# Substitutions in a nanobody against a DUF4325 protein

The target was a DUF4325 domain-containing protein from Cyanophyceae, and the binder was a nanobody (VHH).

Target sequence: MSINSPFQLGQILSLDCGHRKLYSEVIQVVTSRDLCWVRPLLLADFTQEPALIVDLRDASDLLWPTSLFRPALDTEVIDLLSQLIPKEPKVIIDQVAQQKLHEFIGQAWQTYQDGRNS

Starting nanobody: EVQLLESGGGEVQPGGSLRLSCAASGSTLSNYFTSWYRQAPGKQREWVSTIFTDGEIYYAESVKGRFTISRDNAKNTLYLQMSSLRAEDTAVYYCARSPDGSPDYFMYFGYWGQGTLVTVKP

Modelled complex:
């Protein structure tokens, strides 16, 4: 039993990079690797008001360093997730959602790499 | 071209066993994170198990102790040995592989198989 997990299964987390925030749901905390396995929900881009929302529920899962996530605030969850239209789960990955996730993670990875190589 | 082909599904009685296979072509599976997922009709896909490039293995709590993931590098094939099967294990099972260029610990899935149906009789 993992009693020292920093996050709970099903908790909504944010991964912030620049003006964008990736909101995701915790699937598993991989404590031995300091990684968190999440299912993406949406990507919010705050370069304008109102924020541009990209639905990522049909993108793949993400495995990412636990320390780089923060818990989402209740107000963030209510405001942003209420904008997602209910839909049937897809069996296959949506290519548009996957491309948007990939581009965001590429930016986040580069930022993380730059911080490690200093 | 990367292709993943699942096989080994079928009908089984509760308490029974099956072994699923995922044969890969176009890539060497041991260089990637590889996983099994399942999806019952009308439900979200559910993660089942993952084997990392270094051989470390994780399981969903719902299958821990009953399922075993493994990889045969010579056959370029991922396996899922399922035992003590229950009605709630009925689903289409998919194997998945991380995309090219992913580091060992920044996984997201770039490739999926077509799936193999497992039915556990009521």

The site spanned target strands carrying V30, W37 and L62 to P65, loops carrying S32, R33, S60 and D61, and a helix presenting Q98, L101, H102, I105 and W109. The nanobody met it with CDR2, CDR3 and part of its framework. Numbering is sequential along each chain and follows no antibody scheme.

All structures and effects were computed, not measured by experiment. Each variant was compared with its parent sequence, the best design up to that point.

## 1. Positions 58, 105 and 107

Y to E at position 58, Y to P at position 105 and M to Q at position 107 were together predicted to be deleterious. E58 still lay against target V30 but lost the hydrogen bond to S32. P105 only grazed target L35, and Q107 gave up methionine's contacts with target W37 and L63, including a backbone hydrogen bond to L63.

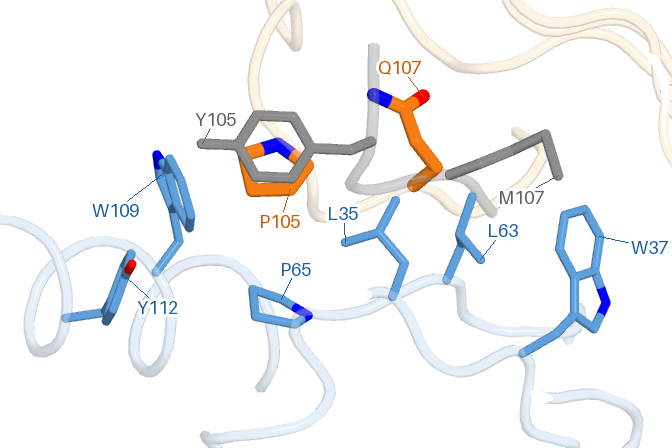
Binder M107 to Q and Y105 to P, with old side chains in gray, new ones in orange and target residues, including L35, W37 and L63, in blue. The close-ups each come from a single predicted structure, whose polar contacts are dashed; the discussion ignores those that don't recur across predictions.

## 2. Positions 35, 105 and 109

S to D at position 35, Y to F at position 105 and F to V at position 109 reduced predicted binding. D35 made no lasting contact, and residue 105 moved from target L35 to P65 and W109. Valine lost phenylalanine's packing against target W37 and its backbone hydrogen bond to S60, a plausible source of the cost.

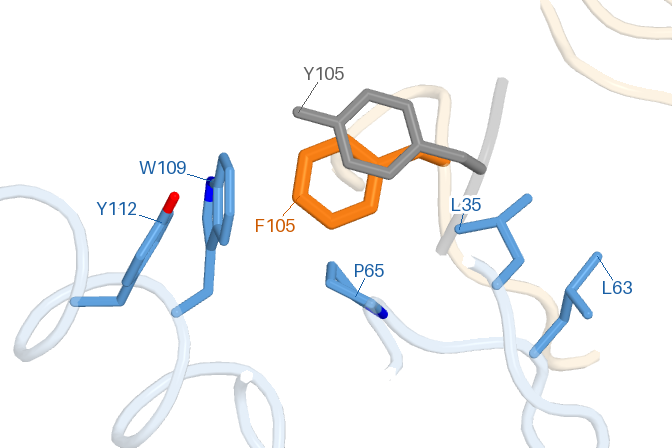
Binder Y105 to F, with target L35, P65 and W109.

## 3. Positions 54 and 56

D to P at position 54 with E to R at position 56 was strongly disfavored by the calculation. Both acids had formed salt bridges with target R33, and E56 had also hydrogen-bonded to target S32. These bonds vanished, as did the contact between binder F52 and R33. The new arginine placed positive charge beside R33, probably turning attraction into repulsion.

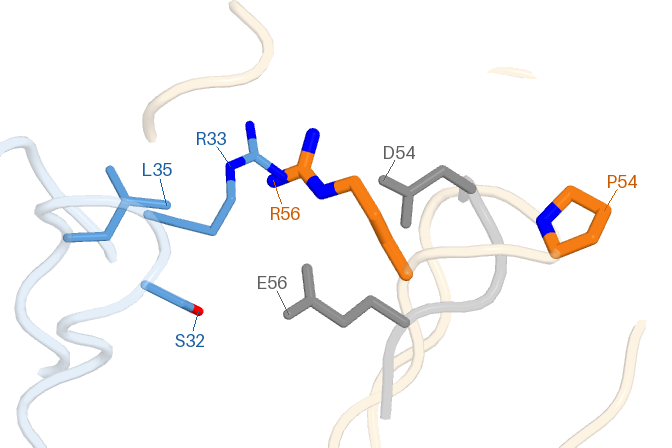
Binder D54 to P and E56 to R, with target S32 and R33.

## 4. Positions 54 and 106

D to Y at position 54 and F to Y at position 106 were expected to give a weaker binder. Y54 could not keep the salt bridge to target R33, and binder F52 again lost that arginine. Y106 kept target W64 and gained a backbone hydrogen bond to L63, but left W109. Either substitution could have been responsible.

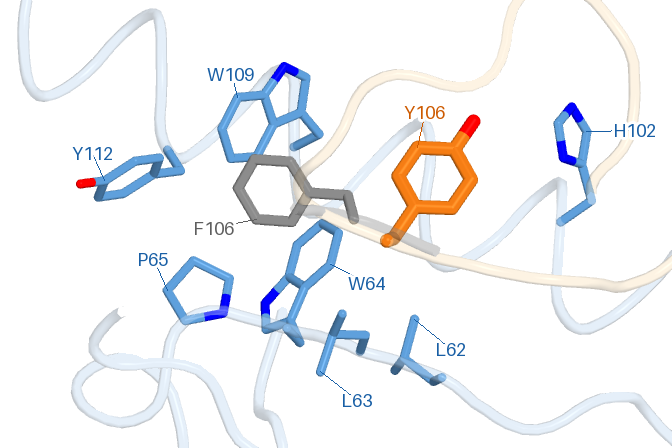
Binder F106 to Y, with target L63, W64 and W109.

## 5. Positions 105 and 110

Y to P at position 105 with G to E at position 110 improved predicted binding, and this variant became the parent sequence. Where tyrosine had rested on target L35, proline settled against W64, P65 and W109, although binder P103 lost its contact with that last tryptophan. Proline rings often sit well on aromatic faces, which may have helped. Neither glycine nor glutamate at 110 made a consistent contact here, and the two substitutions were not separated.

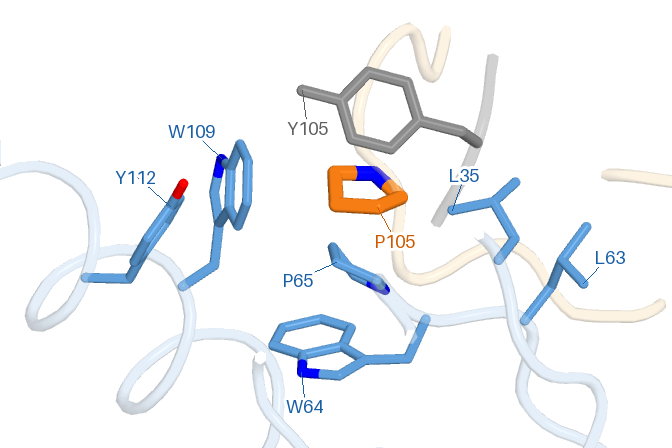
Binder Y105 to P, with target W64, P65 and W109.

## 6. Positions 106 and 107

F to Y at position 106 with M to Q at position 107 was predicted to be neutral and was not kept. Tyrosine covered target W64, I105 and W109 just as phenylalanine had. Glutamine preserved both the packing and the backbone hydrogen bond with target L63.

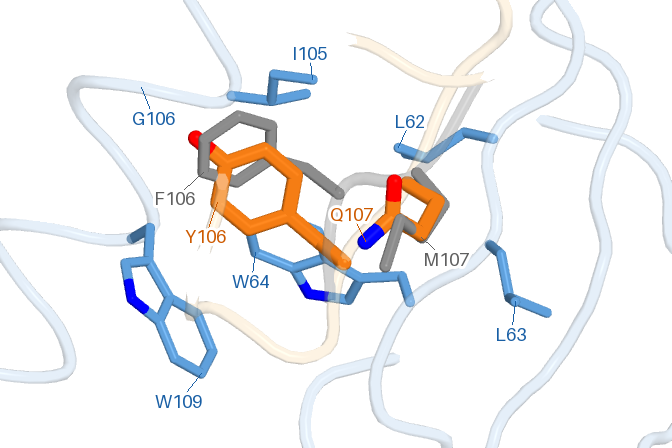
Binder F106 to Y and M107 to Q, with target L63, W64, I105 and W109.

## 7. Position 109

F to S at position 109 greatly reduced predicted binding. The backbone still hydrogen-bonded to target S60 and now also to Q98, but the ring that had lain against target W37 was gone. Backbone bonding apparently could not make up for that aromatic packing.

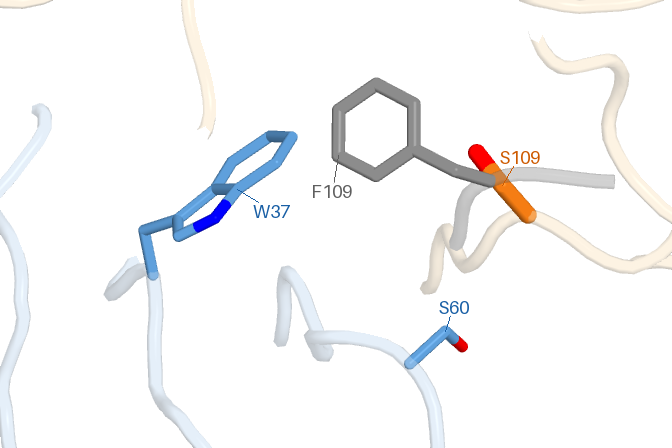
Binder F109 to S, with target W37 and S60.

## 8. Positions 52, 58 and 108

F to Y at position 52, Y to N at position 58 and Y to F at position 108 were jointly disfavored by the calculation. Y52 kept target R33 and L63 but lost W37, and the small N58 gave up packing against target Q28 and V30. F108 traded contact with target Q98 and a hydrogen bond to H102 for contact with L62 and I105. The CDR2 losses may have dominated.

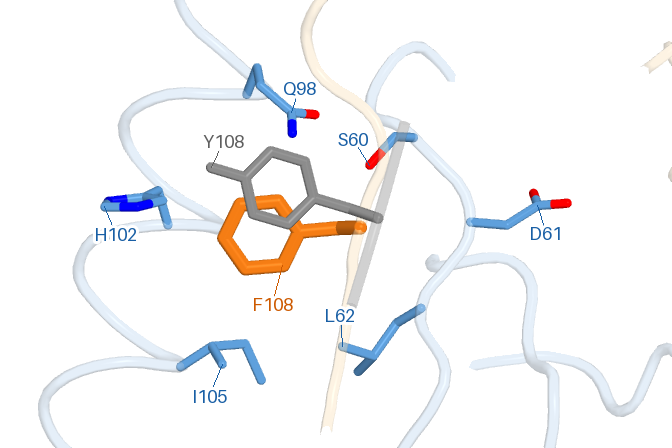
Binder Y108 to F, with target L62, Q98, H102 and I105.

## 9. Position 106

F to M at position 106 left predicted binding unchanged, so phenylalanine stayed. Methionine reached the same target residues, W64, I105 and W109, suggesting that this patch needed hydrophobic bulk more than an aromatic ring.

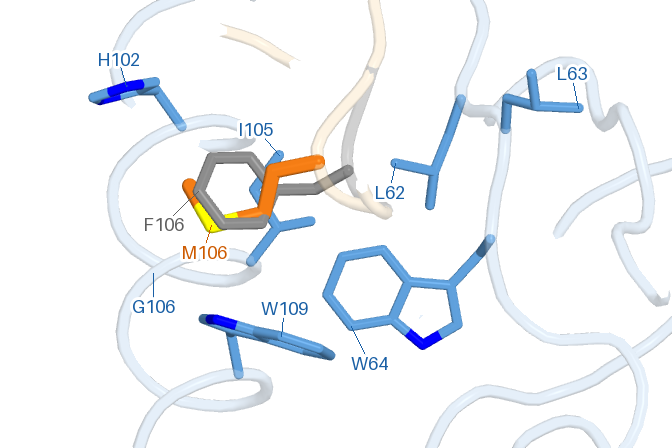
Binder F106 to M, with target W64, I105 and W109.

## 10. Position 107

M to Q at position 107, made alone, was predicted to be neutral, and the parent sequence was retained. Packing against target L63 was lost, but the hydrogen bond to it survived. That bond joined main-chain atoms, which may explain the tolerance.

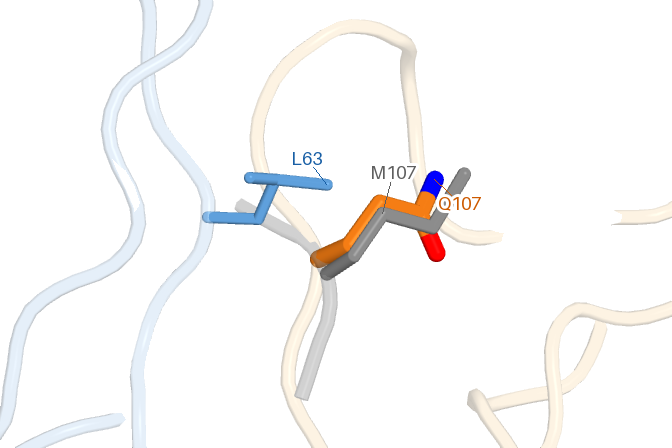
Binder M107 to Q, with target L63.

## 11. Positions 31, 99 and 108

N to R at position 31, P to S at position 99 and Y to F at position 108 were predicted to be beneficial, and all were carried forward. Positions 31 and 99 had no persistent target contact before or after. Y108 had touched target Q98 and hydrogen-bonded to H102, whereas F108 nestled among L62, L101, H102 and I105. Removing the hydroxyl probably suited this largely hydrophobic pocket, though the other substitutions could have acted through loop shape.

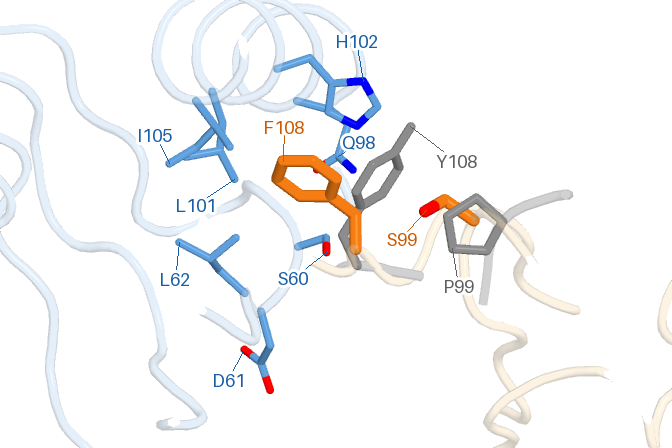
Binder Y108 to F and P99 to S, with target L62, L101, H102 and I105.

## 12. Position 35

S to R at position 35 reduced predicted binding. Serine had only brushed target W37, while arginine pressed against it and formed a salt bridge with D61. However, binder W47 lost target W37, and binder R45 lost target S60 and I92. The long side chain may have displaced more useful framework contacts.

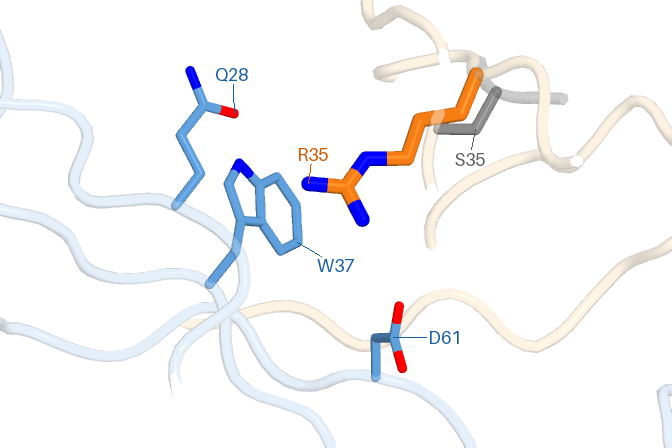
Binder S35 to R, with target Q28, W37 and D61.

## 13. Positions 106 and 108

F to N at position 106 with F to Y at position 108 was predicted to be deleterious. The small, polar N106 scarcely reached target W64, I105 and W109. Y108 regained its hydrogen bond to target H102 but left L62, L101 and I105, so both substitutions shed hydrophobic contact.

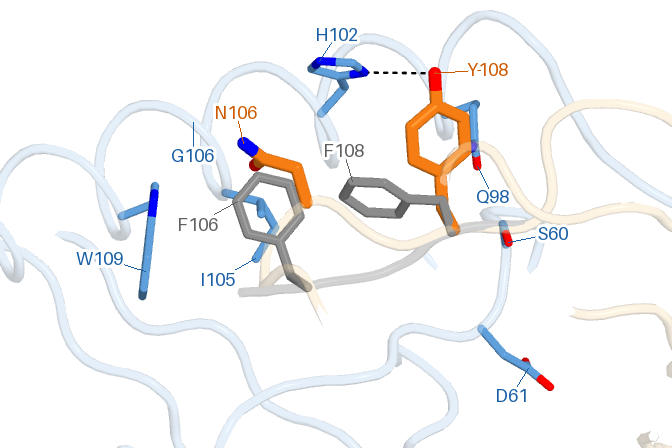
Binder F106 to N and F108 to Y, with target H102, I105 and W109.

## 14. Position 107

M to Q at position 107, now made in variant 11, was favored by the calculation and gave the new parent sequence. Both residues made the same backbone hydrogen bond to target L63, so local contacts did not explain the gain. Elsewhere, binder Y37, Q39 and Y58 gained contacts with target W37, V91 and T31, respectively, while packing against target S60 and I92 was lost. Having been neutral earlier, this substitution seemed to depend on its surroundings.

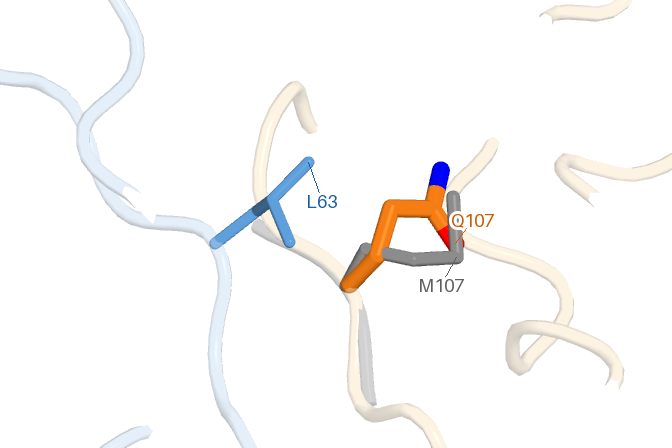
Binder M107 to Q, with target L63.

## 15. Position 108

F to L at position 108 was expected to give a much weaker binder. Leucine kept target L62, L101 and H102 but no longer reached I105. The penalty was large for so modest a change, suggesting that the pocket needed the size and flat shape of a phenyl ring as well as hydrophobicity.

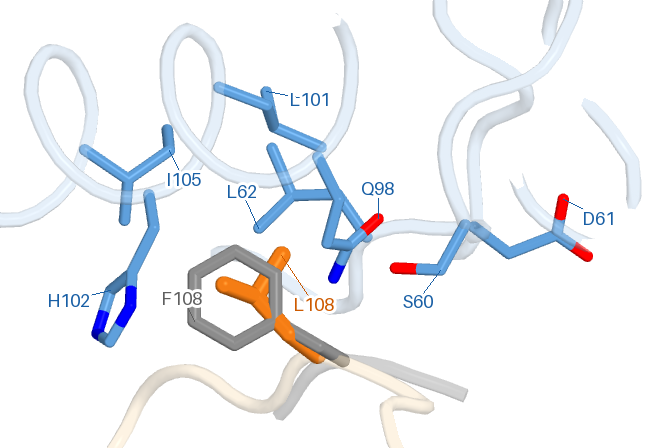
Binder F108 to L, with target L62, L101, H102 and I105.

## 16. Position 110

E to H at position 110 was disfavored by the calculation. In this parent sequence, glutamate hydrogen-bonded to target Q98 and H102. Histidine lost those bonds and only skimmed H102, probably because its ring could not mimic the carboxylate's accepting oxygens.

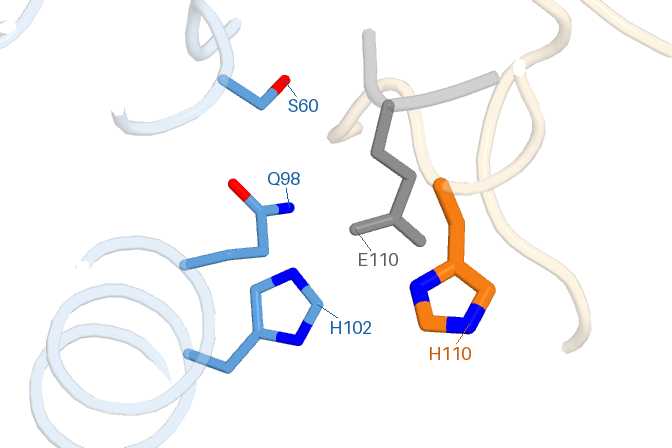
Binder E110 to H, with target Q98 and H102.

## 17. Position 110

E to D at position 110 reduced predicted binding. Aspartate kept the charge and the hydrogen bonds to target Q98 and H102, so these contacts did not account for the result. Its shorter reach may have shifted the nanobody, since binder Y37, Q44 and Y58 each lost an interaction.

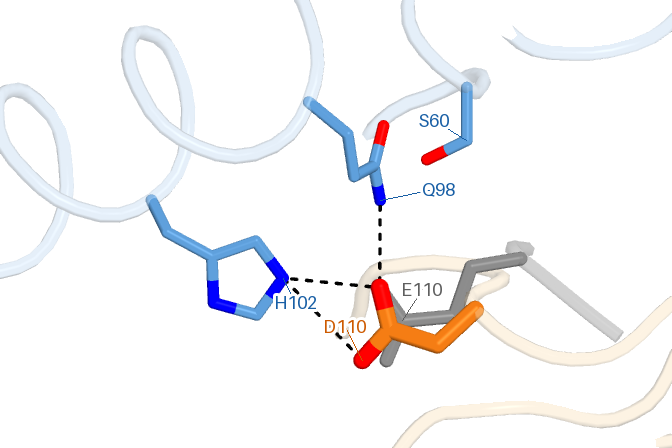
Binder E110 to D, with target Q98 and H102.

## 18. Positions 59 and 109

Y to T at position 59 with F to K at position 109 was predicted to be strongly deleterious. Position 59 made only glancing contact with target Q28 either way. K109 still lay along target W37 but lost L63 and the backbone hydrogen bond to D61. A flexible, charged chain was probably a poor replacement for the ring.

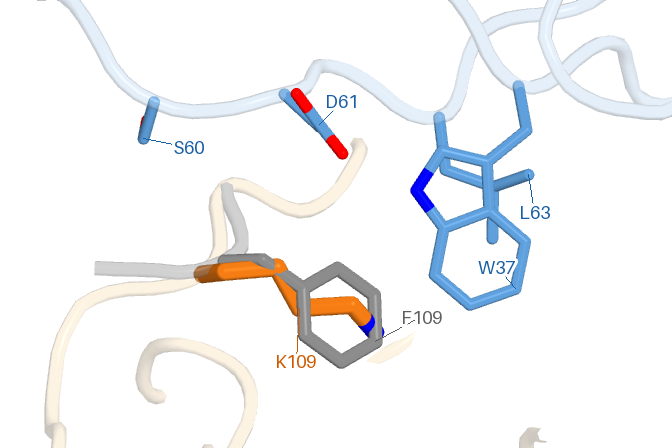
Binder F109 to K, with target W37, D61 and L63.

## 19. Positions 50 and 108

T to I at position 50 and F to Y at position 108 were expected to weaken binding. Isoleucine touched target W37 as threonine had, although binder Y37 lost its hold on that tryptophan. Y108 again exchanged target L62, L101 and I105 for S60, Q98 and a hydrogen bond to H102, probably a poor trade.

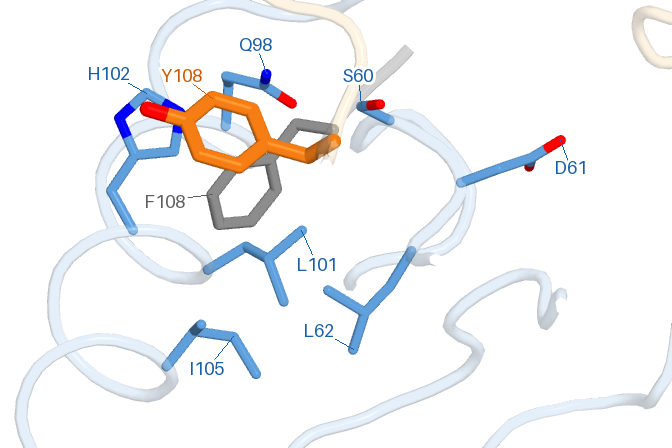
Binder F108 to Y, with target L62, Q98, H102 and I105.

## The resulting nanobody

Variant 14 was the best overall, with a confidently modelled interface and predicted binding far better than at the start. It carried N to R at position 31, P to S at 99, Y to P at 105, M to Q at 107, Y to F at 108 and G to E at 110.

Final sequence: EVQLLESGGGEVQPGGSLRLSCAASGSTLSRYFTSWYRQAPGKQREWVSTIFTDGEIYYAESVKGRFTISRDNAKNTLYLQMSSLRAEDTAVYYCARSSDGSPDPFQFFEYWGQGTLVTVKP

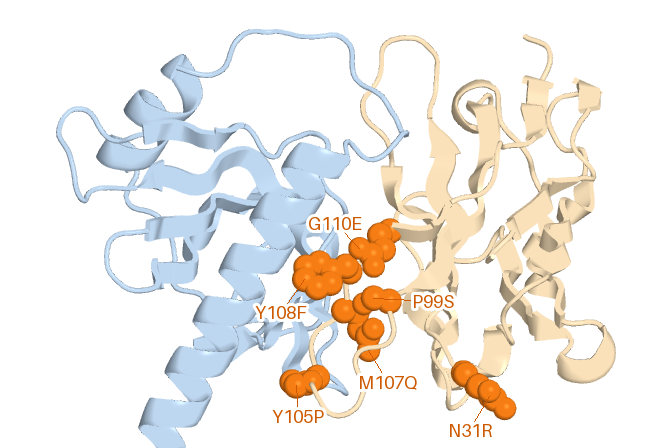
The whole final complex, with the target in pale blue, the binder in pale orange and side chains that differ from the start as orange spheres.

## What this target wants from a binder

In CDR3, the predictions favored phenylalanine at binder position 108, among target L62, L101, H102 and I105, and at position 109, against target W37 and L63. Position 106 accepted several bulky, largely nonpolar side chains over target W64, I105 and W109. Proline at 105 was favored when it arrived with E110, which later bonded to target Q98 and H102 and was preferred to histidine or aspartate. Position 107 met target L63 through its backbone, with glutamine favored only in the later background.

Outside CDR3, the predictions favored keeping acids at 54 and 56 beside target R33, tyrosine at 58 over target V30, and the framework contacts around target W37 and D61, although the CDR2 evidence came from combined substitutions. They argued against positive charge beside R33, arginine at 35, a small polar residue at 106, tyrosine at 108 and, especially, removing the ring at 108 or 109.